# A minibinder against a bacterial squalene cyclase domain protein

The target was a bacterial squalene cyclase C-terminal domain-containing protein, and the sequence used may represent just one domain of it. The binding site combined a helical surface, bearing aromatic side chains and several arginines, with neighboring loops.

Target sequence: MINVLEGLLEYERATGGTPQSREARKSGEEYLLKRKLFRRLSTGEPADERFLSFLHPNRWRYDVLRALDYFRSSAMLTGANPDPRLGEAVNHIRSRRLEDGTWSLDWRLPGRVWFEVDDGPGKPSRWVTLRAFRVLRWWET

Starting binder sequence: KRKEINKARDEFWKKFVKLMRDTDNWEESKKELLVALDKYEKFVKENDGTDEIYELLREYRELLNQ

All structures and outcomes described here were computed, and none was checked by experiment.

The binder had three helices and 66 residues, so any higher residue number below belongs to the target. On helix 1, Arg9, Asp10 and Trp13 gathered around the target's Arg126. Trp26 on helix 2 met Phe133 and Arg137, while helix 3 ran along Trp127, Leu130 and Arg134. Each variant was made from, and compared with, the best design so far, called the incumbent.

## The target's helical face and its rim

The first variant paired E52Q with E59K on helix 3 and was predicted to bind far worse. Glu52 had hydrogen-bonded to the target's Trp127 and rested against Trp114 and Val117, whereas Gln52 only skimmed that area. Lys59 replaced a salt bridge to Arg134 with a positive charge beside that arginine. The lost hydrogen bond and the new repulsion could both have contributed, and the starting design stayed.

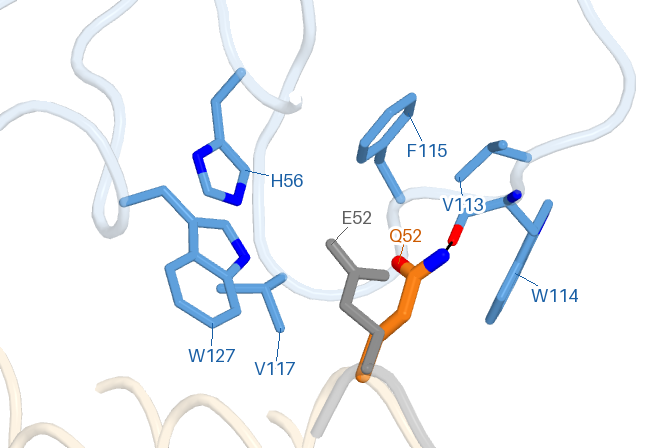
E52Q near the target's Trp114, Val117 and Trp127, with the old side chain in gray, the new one in orange and target residues in blue. Throughout, dashed lines are the polar contacts of just the one model drawn; a bond that most other predictions lack is treated as absent in the text.

With W26Q on helix 2 and Q66K at the C-terminus, predicted affinity was lower. Gln26 did not maintain the tryptophan's contacts with the target's Phe133 and Arg137, and Lys66 hardly reached Met76, where the glutamine had rested. Removing a broad aromatic surface was a plausible cost, although the two mutations were not separated. Neither was kept.

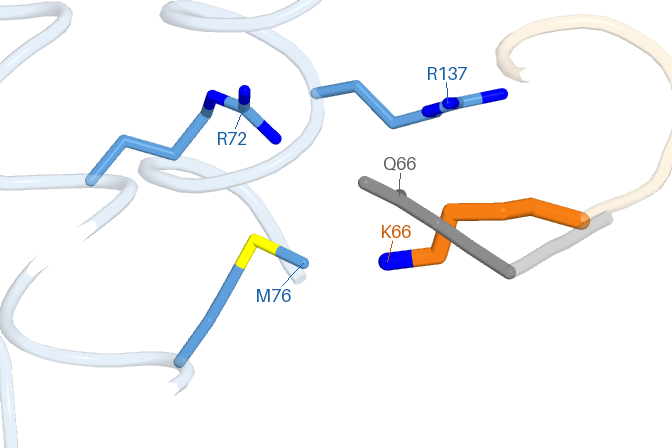
Q66K with the target's Arg72, Met76 and Arg137.

F16H and R21M, both on helix 1, made a far poorer predicted binder and were discarded. Phe16's light contact with the target's Leu130 and Phe133 disappeared, and Met21 only grazed the loop where Arg21 had lain against Asp100. An arginine probably suited that acidic loop better, and a polar histidine may also have disturbed the binder's own packing.

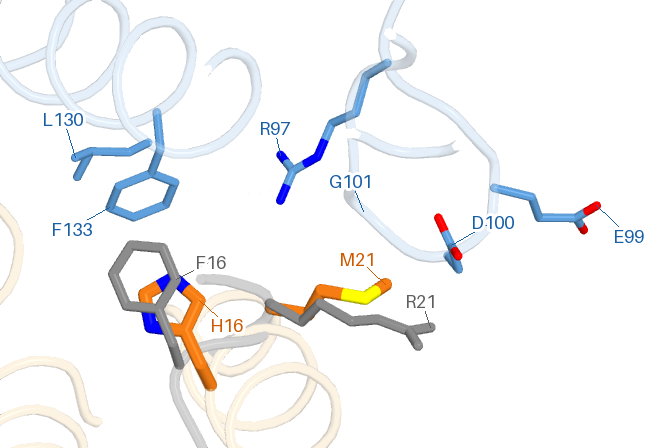
R21M and F16H with the target's Glu99, Asp100, Leu130 and Phe133.

## The loop around the target's Glu116

N6F, near the start of helix 1, was predicted to bind better and became the incumbent. Asn6 had made no lasting contact, but the larger phenylalanine lay against the target's Glu116, presumably using the nonpolar stem of that glutamate. Farther along the helix, Val17, Met20 and Arg21 gained contacts at the target's Gly101 and Thr102, while Met20 lost a backbone hydrogen bond to Arg97.

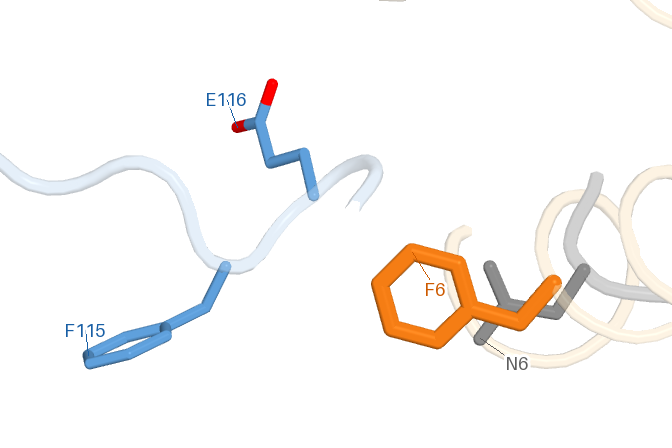
N6F beside the target's Phe115 and Glu116.

Next door, I5M lowered predicted affinity and was dropped. Ile5 had no persistent partner on the target, and Met5 merely brushed Glu116. Meanwhile the binder's Thr50 lost its packing against Glu116, and Met20 and Arg21 lost their new contacts, suggesting that the longer side chain shifted how the binder sat.

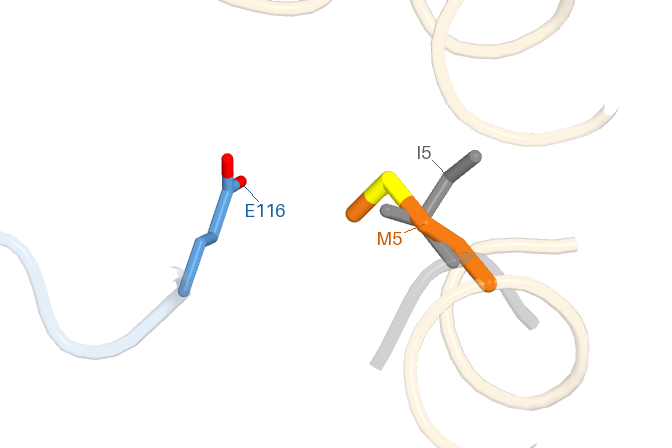
I5M near the target's Glu116.

The combination of V44T on helix 2 and I53T on helix 3 raised predicted affinity, and both joined N6F in the incumbent. Ile53 had made only glancing contact with the target's Glu116 and Val117, whereas Thr53 hydrogen-bonded to Glu116. Thr50 added a backbone hydrogen bond to the same glutamate, and Met20 recovered its bond to Arg97. Position 44 made no steady target contact in either form, so the hydroxyl at 53 was the likelier cause, though no variant isolated it.

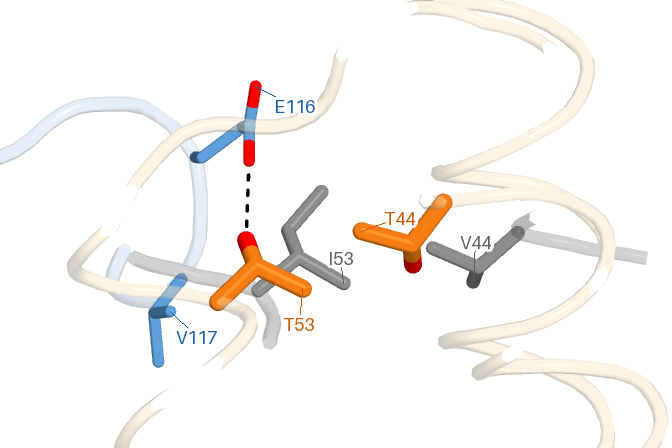
I53T and V44T with the target's Glu116 and Val117.

## Around the target's Arg126, Trp127 and Phe133

E55Q on helix 3 left predicted affinity about the same and was not adopted. Glutamate and glutamine both leaned on the target's Trp127, so this contact apparently did not need a charge.

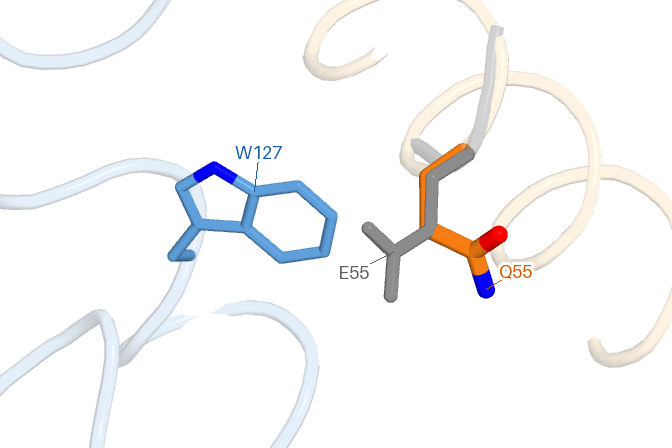
E55Q beside the target's Trp127.

Two mutations in the binder's loops, T23E and T50S, made no clear difference to predicted binding. Glu23 stayed against the target's Phe133 and added a salt bridge to Arg137. Ser50 preserved the threonine's hydrogen bonds to Glu116, as another small hydroxyl side chain might. The extra salt bridge came with no net gain, and the incumbent stood.

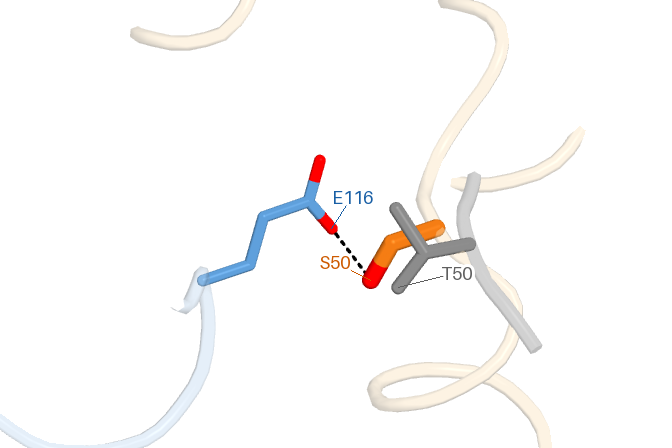
T50S beside the target's Glu116.

The variant carrying E52D and Q66L was a poorer predicted binder and was set aside. Asp52 retained both the contact with the target's Val117 and the hydrogen bond to Trp127. Leu66, however, could not make the hydrogen bond to Arg72 that Gln66 formed in the incumbent. That loss may have mattered, or the shorter acid at 52 may have pulled the binder out of position.

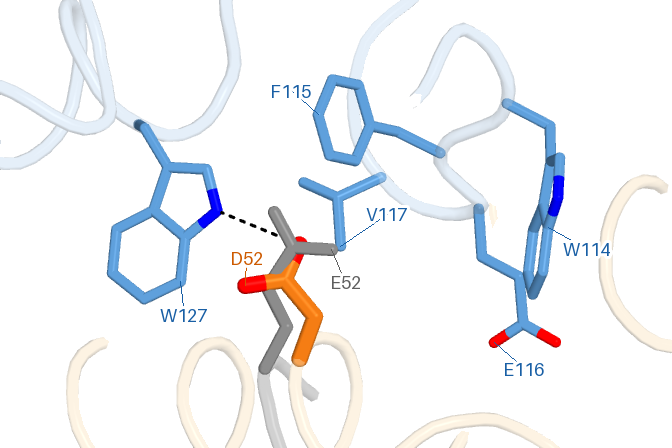
E52D with the target's Trp114, Val117 and Trp127.

Predicted affinity held roughly level with K15L and M20I on helix 1, and neither was carried forward. Position 15 did not engage the target before or after. Ile20 gave up the methionine's contact with Thr129 but kept Phe133 and the backbone hydrogen bond to Arg97, suggesting that another hydrophobic side chain could serve here.

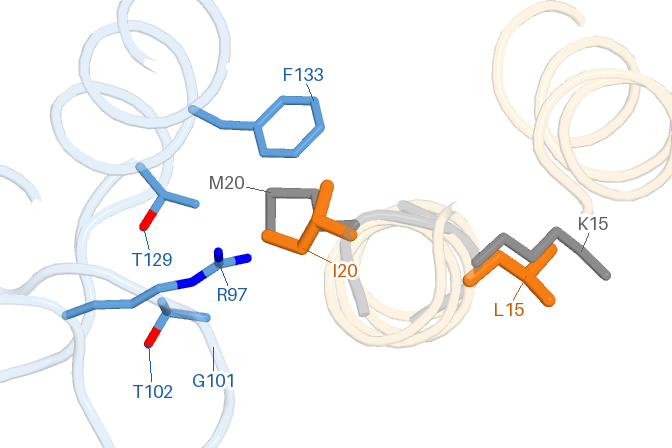
M20I and K15L with the target's Arg97, Thr129 and Phe133.

R2H with D10T, also on helix 1, was predicted to bind worse and was rejected. Position 2 remained at the fringe of the target's Glu116, while Thr10 lost the salt bridge that Asp10 had made with Arg126. That loss seemed the likelier cause, since the acid may have offset the positive charge of the binder's Arg9, which also lay near Arg126.

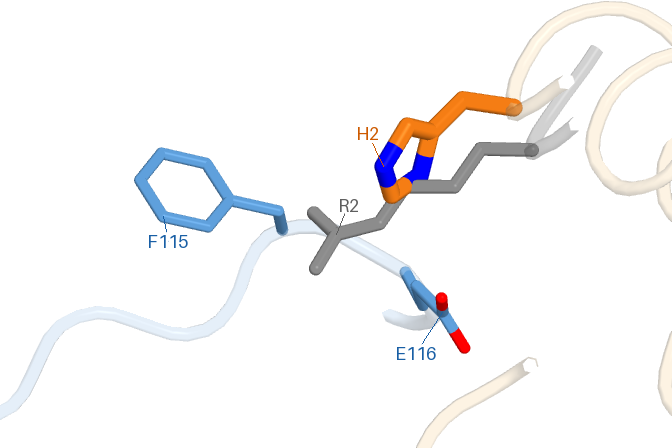
R2H near the target's Phe115 and Glu116.

## The acidic side of the binder's third helix

On its own, E52I gave far lower predicted affinity, so Glu52 stayed. Isoleucine made nonpolar contact with the target's Trp114 and Val117, but lost both the packing and the hydrogen bond with Trp127. A carboxylate can accept a hydrogen bond from a tryptophan's ring NH, and hydrophobic contact nearby was apparently no substitute.

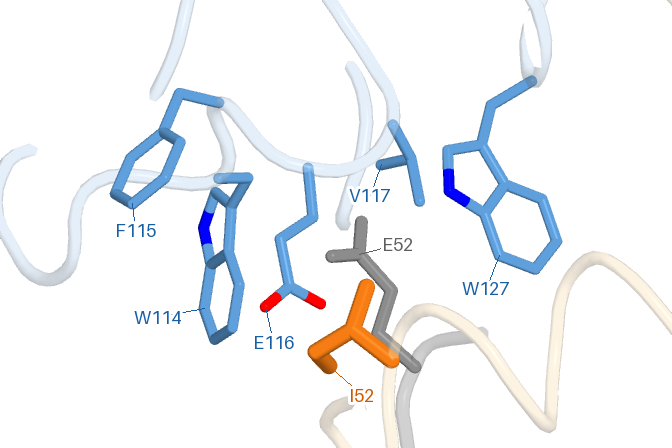
E52I among the target's Trp114, Val117 and Trp127.

E62I was predicted to bind about as well as the incumbent, which remained in place. It removed a salt bridge to the target's Arg134 and made no contact in return. Exposed salt bridges often contribute little because water competes for both charges, and Arg134 still had the binder's Glu59 as a partner.

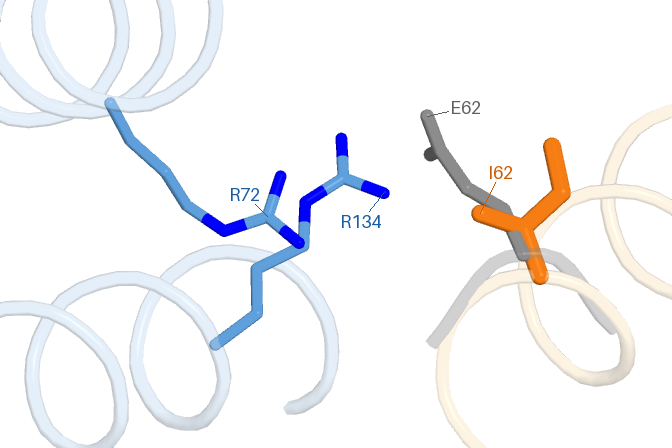
E62I with the target's Arg72 and Arg134.

Combining E52R with L63E produced a poorer predicted binder, which was not kept. Arg52 touched the target's Trp114 but left Val117 and Trp127. Glu63 preserved the leucine's contacts with Phe133 and Arg134 and added salt bridges to Arg72 and Arg137. These gains may have partly offset the loss at 52, but L63E was never tried alone.

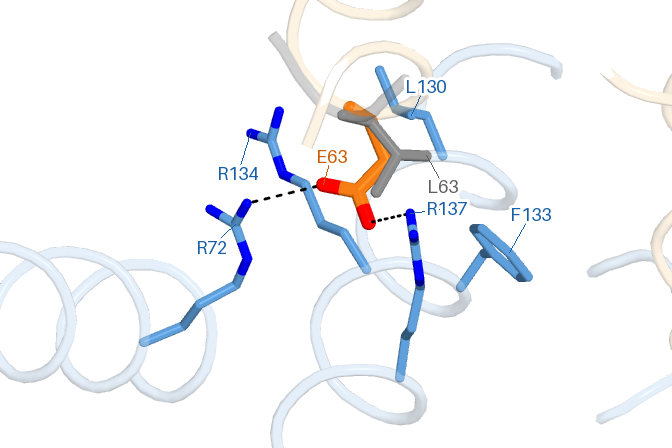
L63E with the target's Arg72, Phe133, Arg134 and Arg137.

## From the target's Glu116 loop to Arg134

Predicted affinity fell with R9D on helix 1 and T50Y in the loop before helix 3, and both were dropped. Asp9 turned a like-charge pairing with the target's Arg126 into a salt bridge, but gave up Arg9's hydrogen bond to the Glu116 backbone. The bulky Tyr50 lay against Phe115 instead of bonding to Glu116, and Glu52 lost its bond to Trp127. Better charge matching at one spot apparently could not repay that disrupted network.

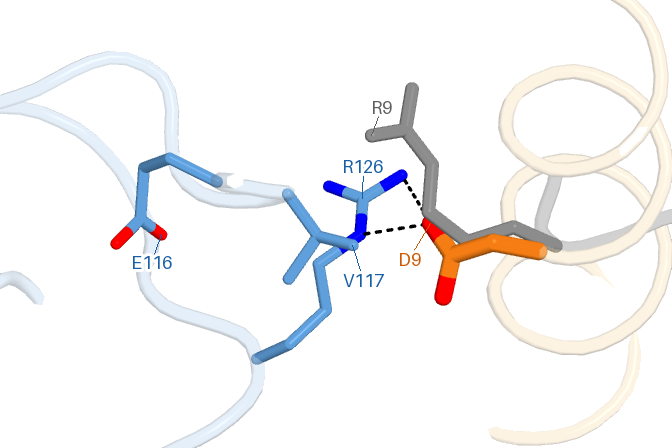
R9D with the target's Glu116, Val117 and Arg126.

E59G plus Y60H on helix 3 gave a comparable predicted binder and did not displace the incumbent. Glycine gave up the contact with the target's Trp127 and the salt bridge to Arg134, while His60 covered Leu130 as the tyrosine had. A smaller ring seemed sufficient at 60.

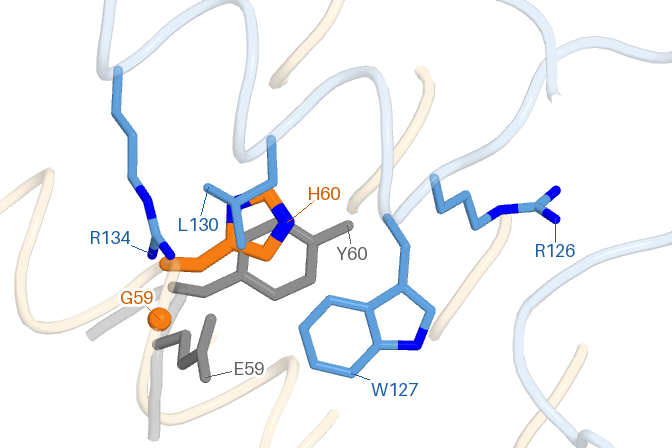
E59G and Y60H with the target's Trp127, Leu130 and Arg134.

With E59A alone, predicted affinity was essentially unchanged, and the incumbent stayed. Alanine likewise lost the target's Trp127 and the Arg134 salt bridge, indicating that these contacts were dispensable. The large predicted drop with E52Q and E59K therefore more likely arose from changing Glu52, introducing a positive charge, or both.

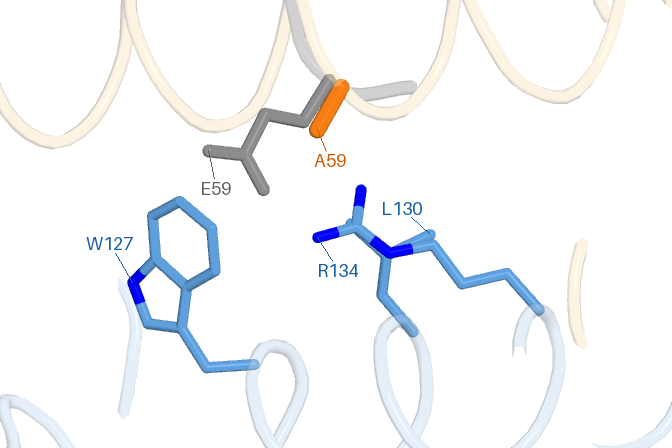
E59A near the target's Trp127, Leu130 and Arg134.

Pairing E55R with Y60H had no appreciable effect on predicted binding, and neither was retained. Arg55 still lay along the target's Trp127, and His60 still met Leu130. Position 55 had now accepted negative, neutral and positive side chains, perhaps because each offered a stretch of methylene groups to the ring.

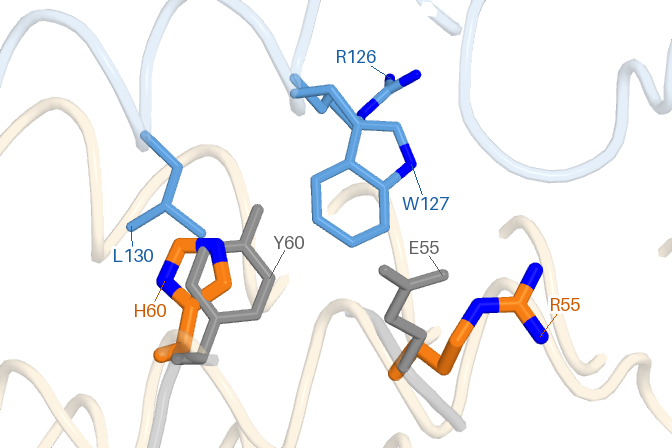
Y60H and E55R with the target's Arg126, Trp127 and Leu130.

T53Y and E55V, both on helix 3, were together predicted to bind far worse and were rejected. Val55 kept contact with the target's Trp127. Tyr53 pressed against Glu116 and Val117 and bonded to the Glu116 backbone in place of the threonine's hydrogen bond, while Thr50 lost its own backbone bond and packing there. Crowding by the large ring was a reasonable explanation, although valine's low helix propensity could also have contributed.

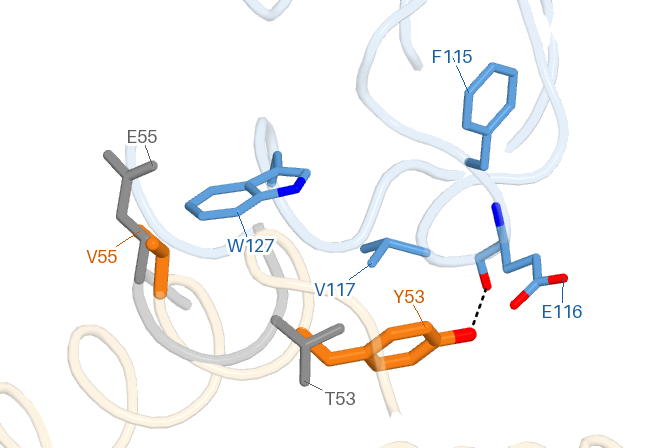
T53Y and E55V with the target's Glu116, Val117 and Trp127.

## The interface as a whole

The best design carried N6F, V44T and I53T. It was predicted to bind far better than the starting design, and its interface was modelled with confidence.

Final binder sequence: KRKEIFKARDEFWKKFVKLMRDTDNWEESKKELLVALDKYEKFTKENDGTDETYELLREYRELLNQ

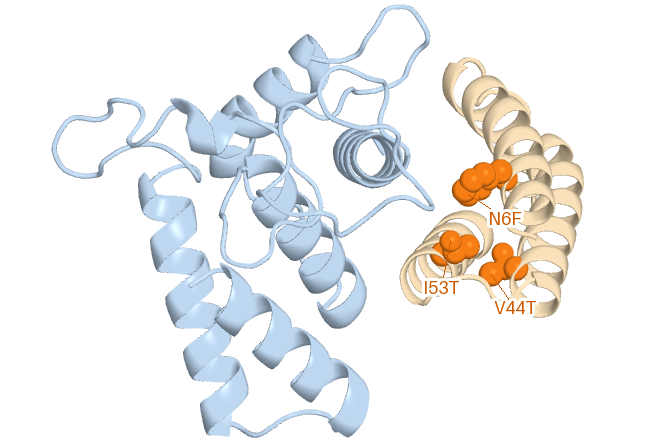
The final complex, with the target in pale blue, the binder in pale orange and the side chains changed from the start as orange spheres.

The predictions favored a binder that surrounded the target's Glu116 while holding Trp127. The clearest evidence, from single mutations, supported phenylalanine at binder position 6 and glutamate at 52. Paired mutations pointed less firmly to small hydroxyl side chains at 50 and 53 and an acid at 10 facing Arg126. They also supported keeping the binder's Arg9, Phe16, Arg21, Trp26 and Gln66. Its Trp13 and Leu56 sat in the interface but were never varied.

The predictions tolerated another hydrophobic residue at 20, glutamate at 23, long side chains of any charge at 55, histidine at 60, and removal of the acid at either 59 or 62. They disfavored methionine at 5 and every variant that replaced Glu52, as well as those with tyrosine at 50 or 53 or lysine at 59. Overall, they favored preserving the hydrogen bonds to the target's Glu116 and Trp127 over adding salt bridges to its arginines.